Scientist: The target is a glyoxalase from Cytophagia, possibly just one domain, and the binder is an antibody Fv.

The target sequence is MQNTLETSPAEQIQNELLRPILKSQNGLILALFRHYLTKHKFNFARSSPEDQSVFIDHTLKKDQKFKNLMIGIIVGHFSAAQWQRYAPHEEELNRRIATMLIKRIDSQKAQLMG

The starting heavy and light chains are VH: QVQLVQSGAEVKKPGSSVKVSCKASGGTISQSAISWVRQAPGQGLEWMGWIFPFIRATNYAQKFQGRVIITADESSNTAYMELNSLKSEDTAVYYCAKRGQYDPTAKERELLYGLNIWGQGTMVTVSS VL: DIVLTQTPLSLPVSLGDQASISCRSSQSVLDSDGYSSVHWYLQKPGQSPKLLIYKVSNRASGVPDRFSGSGSGTDFTLKISRVEAEDLGVYFCSQPIGKLPLTFGAGTKLELK

Where is the site?

Colleague: Mainly on target loop residues K41 to N43 and the stretch from R46 to H58, including the acidic pair E50 and D51. Numbering runs sequentially along each chain, without an antibody scheme. All structures and binding effects here are model predictions, and experiments could disagree.

Scientist: The first candidate is heavy S32N/F52K/G114K. Heavy F52 rests against target F42, D51 and V54, while heavy S32 grazes D51 and G114 grazes E50. Should it keep, gain or lose binding?

Colleague: It is likely to lose a great deal, and no reliable complex emerges. Lysine may suit that largely hydrophobic patch poorly, though any of the replacements could be responsible.

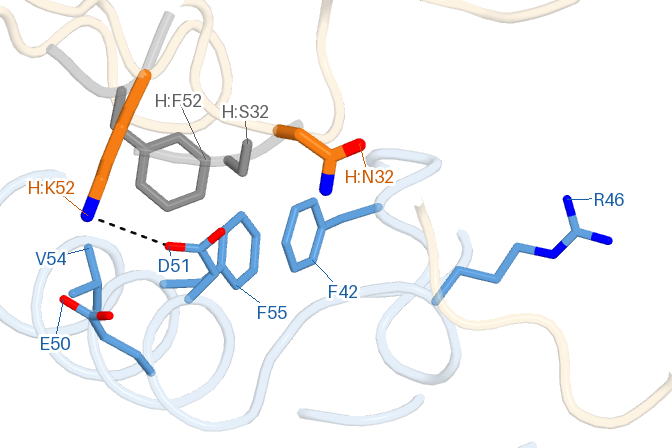
Heavy F52K and S32N near target F42, D51 and V54, with old side chains gray, new ones orange and target residues blue. These views use one predicted model apiece and draw its polar contacts as dashes; the description keeps to bonds found in a majority of the models.

Scientist: Heavy Q31 touches target F42 and hydrogen-bonds to the N43 backbone, heavy F54 contacts K41, F42 and F55, and L111 has no lasting partner. If heavy Q31N/F54L/L111K were the only change, would binding stay the same?

Colleague: Yes, about the same in the prediction, so the parent sequence stays. Asparagine preserves glutamine's contacts and lysine finds no partner. Leucine retains only target F42, but heavy F52 now reaches F55, perhaps compensating.

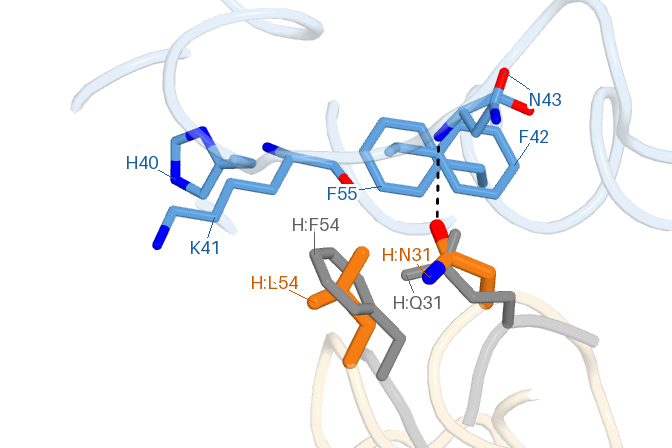
Heavy Q31N and F54L beside target K41, F42, N43 and F55.

Scientist: Heavy R99 forms a salt bridge with target D51, hydrogen-bonds to S48 and touches E50. Heavy Y113 lies against P49. Does heavy R99Y/L111K/Y113I tighten or loosen binding?

Colleague: It tightens predicted binding, and this becomes the parent sequence. Tyrosine lies along target S48, E50 and D51, isoleucine keeps P49, lysine remains free, and light S32 gains D106. Packing may offset the lost salt bridge, but no single replacement can take the credit.

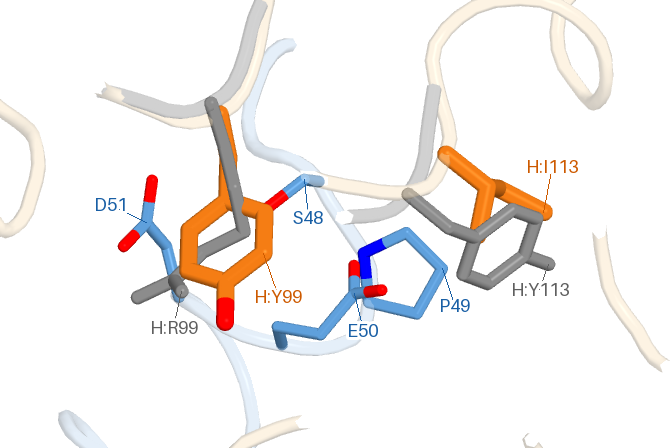
Heavy R99Y and Y113I beside target S48, P49, E50 and D51.

Scientist: Heavy I55 contacts target F55 and H58, with a backbone hydrogen bond to the latter. Heavy S32 and G100 brush D51 and S48, respectively. Is heavy S32P/I55Y/G100T favourable or unfavourable?

Colleague: Strongly unfavourable in the model, which cannot place the antibody with confidence. Proline restricts the backbone and the other two add bulk, so distorted loops or crowding are plausible.

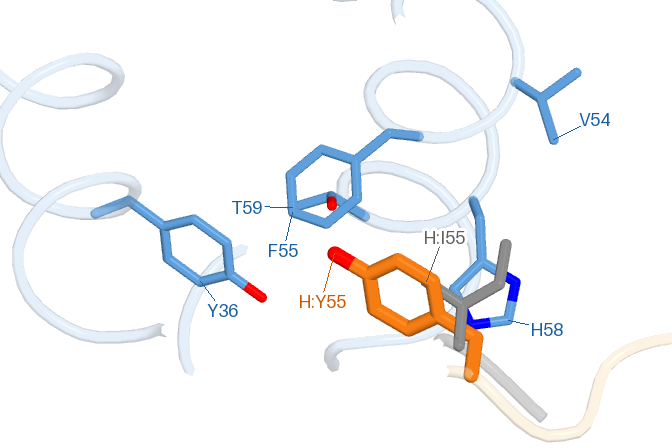
Heavy I55Y, laid onto the parent sequence's pose, near target F55, H58 and T59.

Scientist: Next is heavy I55T/G114E with light I97V. Besides those I55 contacts, heavy G114's backbone hydrogen-bonds to target E50, and light I97 skims V54. Which binds more tightly, candidate or parent sequence?

Colleague: The parent sequence is predicted to, by far. The candidate has no dependable binding position. Glutamate could repel target E50, but lysine at heavy 114 also accompanies a large loss, so lack of room might be the shared problem.

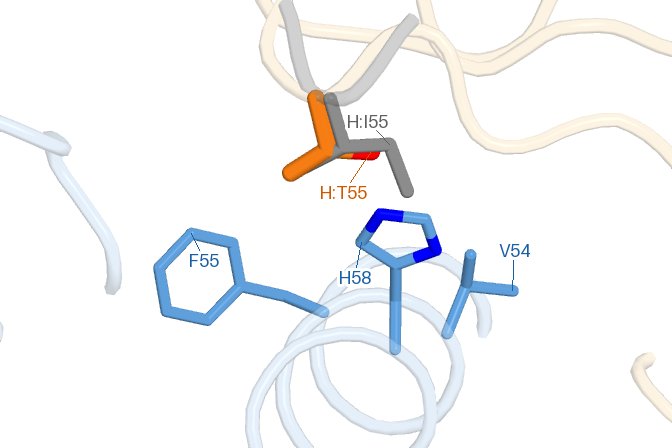
Heavy I55T beside target V54, F55 and H58.

Scientist: What should I expect from heavy S32G/F52L/I113L? The old residues meet target D51 lightly, the F42/D51/V54 patch, and P49, respectively.

Colleague: A large predicted loss, with the binding arrangement left uncertain. Leucine at heavy 52 is hydrophobic but may not substitute for a flat ring, and glycine could loosen its loop.

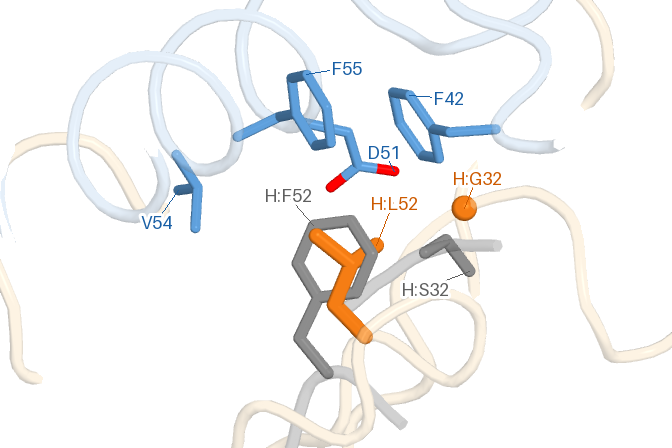
Heavy F52L and S32G near target F42, D51, V54 and F55.

Scientist: Heavy F54 still touches target K41, F42 and F55. With heavy F54L alone, would binding be unchanged?

Colleague: No, predicted binding increases, and the replacement is carried forward. Leucine keeps only target F42, while heavy F52 gains F55 and heavy A57 gains H58, although heavy I55 loses its backbone hydrogen bond. A smaller side chain may let its neighbours settle closer. The earlier candidate containing F54L looks neutral, so the benefit may depend on context.

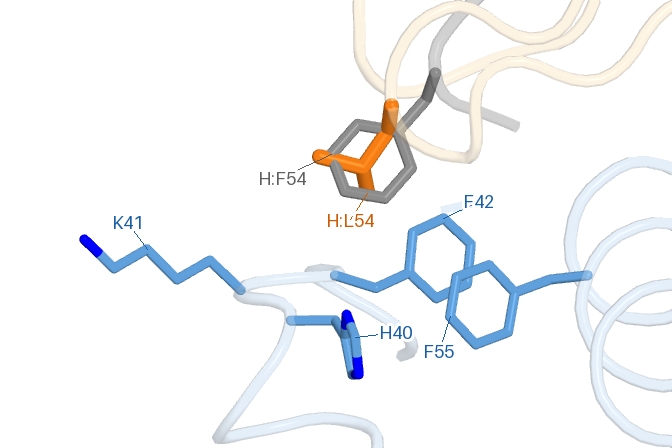
Heavy F54L beside target H40, K41, F42 and F55.

Scientist: Heavy L54 touches target F42, heavy Y99 spans S48, E50 and D51, and K111 is free. Is the reversion heavy L54F/Y99R/K111L tighter or looser?

Colleague: Looser, by the look of the prediction. Arginine forms salt bridges with both acids, leucine grazes target P49, and phenylalanine spreads from H40 to F42 and onto F55. However, heavy F52 loses F55 and heavy Q31 loses a hydrogen bond to the K41 backbone. Undoing F54L probably contributes.

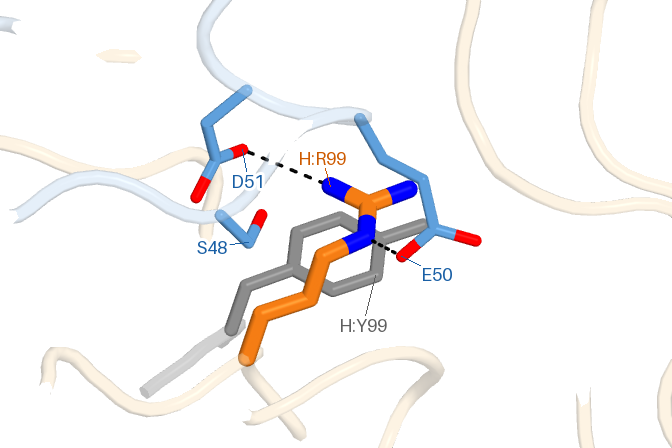
Heavy Y99R beside target S48, E50 and D51.

Scientist: Heavy A33 hydrogen-bonds through its backbone to target D51. Heavy Y102 does likewise with the R46 backbone and touches S48, while light S32 hydrogen-bonds to D106. Is heavy A33Y/Y102L with light S32N favourable?

Colleague: It is predicted to be unfavourable. Both heavy backbone bonds survive, the new tyrosine contacts target E50, D51 and V54, and leucine lies along R46 to S48. Light N32 touches D106 without hydrogen-bonding, and light P96 loses E50. Those losses may outweigh the extra packing.

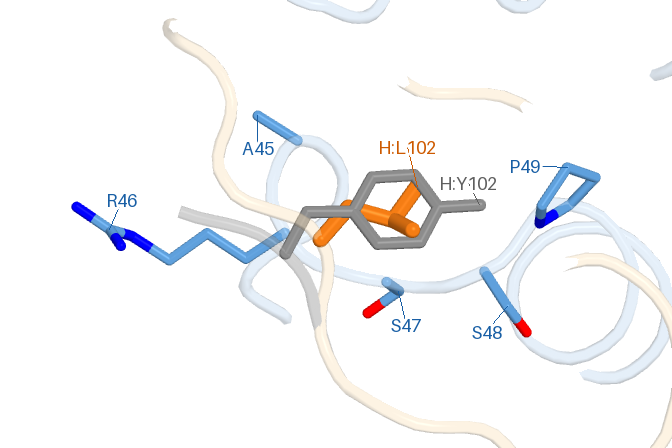
Heavy Y102L beside target R46, S47 and S48.

Scientist: Heavy I113 sits against target P49. Which binds more tightly, heavy I113Y or the parent sequence?

Colleague: They look equivalent in the model, so isoleucine stays. Tyrosine also covers target P49, and heavy L112 picks up S48. Either side chain apparently supplies enough nonpolar surface for the proline.

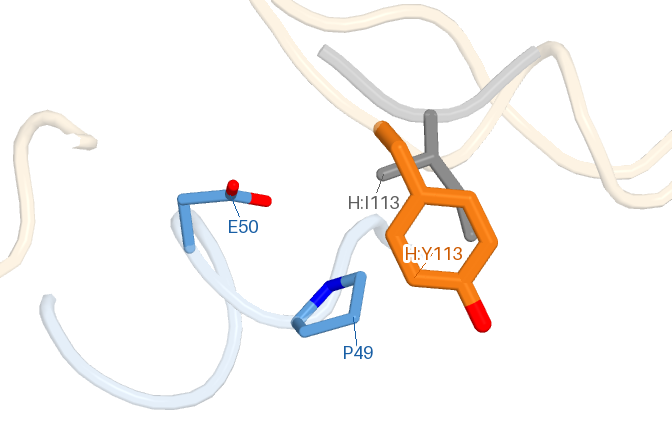
Heavy I113Y beside target P49 and E50.

Scientist: Heavy F52 now contacts target F42, D51, V54 and F55, heavy G100 brushes S48, and light S32 bonds to D106. Should heavy F52M/G100D with light S32P keep, gain or lose binding?

Colleague: It is expected to lose heavily, with no trustworthy docking. Methionine lacks the ring, aspartate adds negative charge near an acidic stretch, and proline removes a hydrogen-bonding hydroxyl. Any could matter.

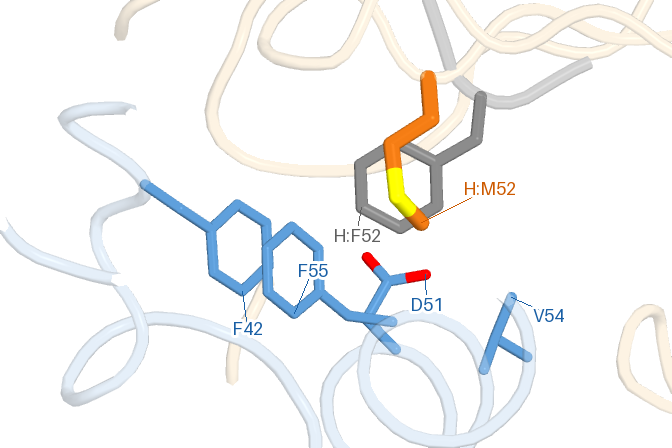
Heavy F52M among target F42, D51, V54 and F55.

Scientist: Heavy Y99 covers target S48, E50 and D51, heavy P104 touches R46, and I113 meets P49. Would heavy Y99R/P104E/I113Y leave binding as it is?

Colleague: No, computed binding rises, making this the parent sequence. Arginine keeps those contacts and adds salt bridges to both acids, while tyrosine covers target P49 and E50. Glutamate has no steady partner. Charge pairing may help, but arginine also appears in the weaker reversion, so the gain belongs to the combination.

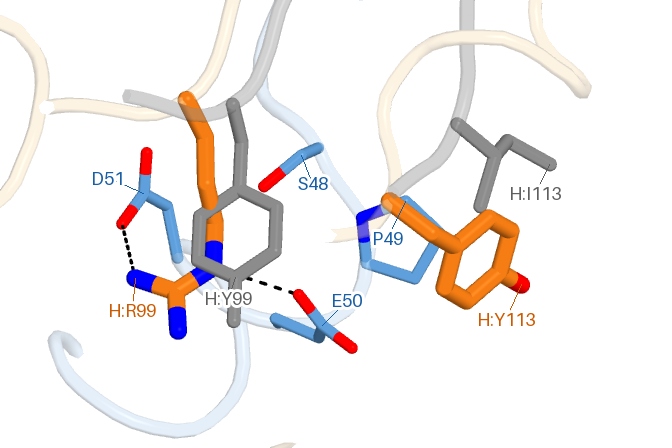
Heavy Y99R and I113Y beside target S48, P49, E50 and D51.

Scientist: Heavy S32 still skims target D51, heavy F52 occupies its hydrophobic patch, and L112 touches S48. Does heavy S32Y/F52R/L112S tighten or loosen things?

Colleague: Predicted binding loosens sharply, and no convincing complex forms. Arginine may be hard to bury there, tyrosine may crowd its loop, and serine offers less packing surface.

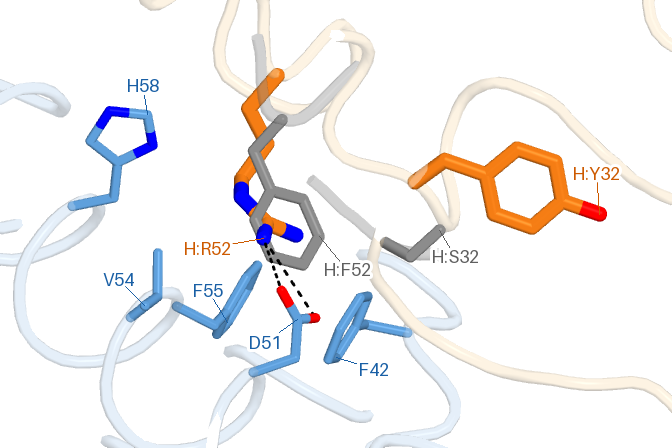
Heavy F52R and S32Y near target F42, D51, V54 and F55.

Scientist: Light P96 only grazes target E50. Is light P96L favourable or unfavourable?

Colleague: Unfavourable, according to the model. Leucine grazes E50 too. Elsewhere, hydrogen bonds appear, while heavy R99 fits less closely against target D51 and light S32 leaves E50. These mixed changes do not clearly explain the loss, though proline may help shape its loop.

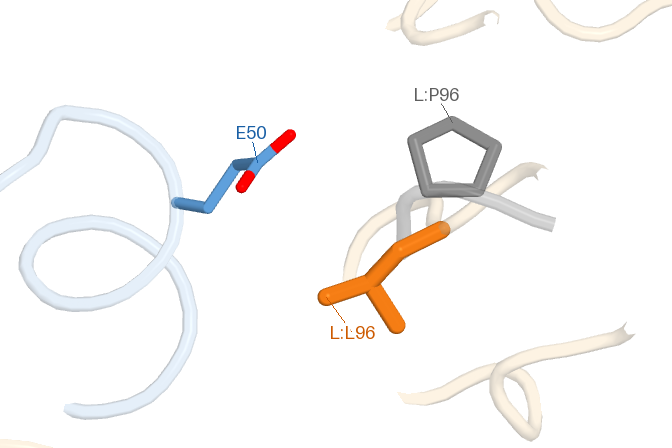
Light P96L beside target E50.

Scientist: Which design is best overall?

Colleague: The one differing from the start by heavy F54L/P104E/L111K. It is predicted to bind far better, with a confidently modelled interface.

Its chains are VH: QVQLVQSGAEVKKPGSSVKVSCKASGGTISQSAISWVRQAPGQGLEWMGWIFPLIRATNYAQKFQGRVIITADESSNTAYMELNSLKSEDTAVYYCAKRGQYDETAKEREKLYGLNIWGQGTMVTVSS VL: DIVLTQTPLSLPVSLGDQASISCRSSQSVLDSDGYSSVHWYLQKPGQSPKLLIYKVSNRASGVPDRFSGSGSGTDFTLKISRVEAEDLGVYFCSQPIGKLPLTFGAGTKLELK

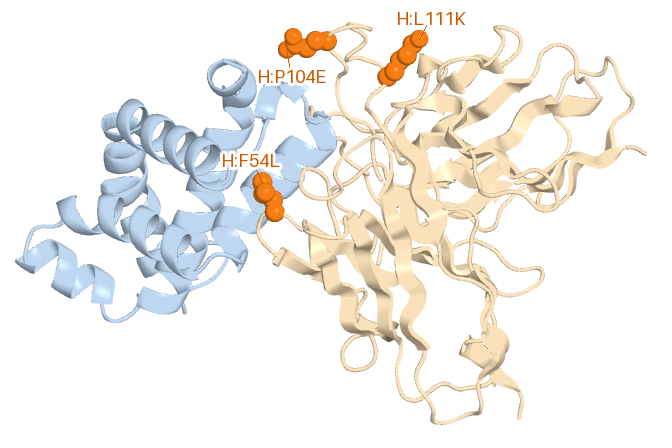
The final complex, with the target pale blue, the binder pale orange and side chains that differ from the start as orange spheres.

Scientist: So what does this target want?

Colleague: The predictions favour hydrophobic cover for target F42, V54, F55 and H58, supplied by aromatic heavy W50 and F52 and aliphatic L54 and I55. Target E50 and D51 accept arginine or tyrosine at heavy 99, and P49 accepts tyrosine or isoleucine at heavy 113. Heavy A33, Y102 and G114 add backbone hydrogen bonds. The best design also has glutamate at heavy 104 and lysine at 111, neither in steady contact.

The predictions argue against phenylalanine at heavy 54 and leucine at light 96. They also favour leaving heavy S32, F52, I55, G100 and G114 alone, since every candidate altering them fares far worse, although each carries other replacements that could share the blame.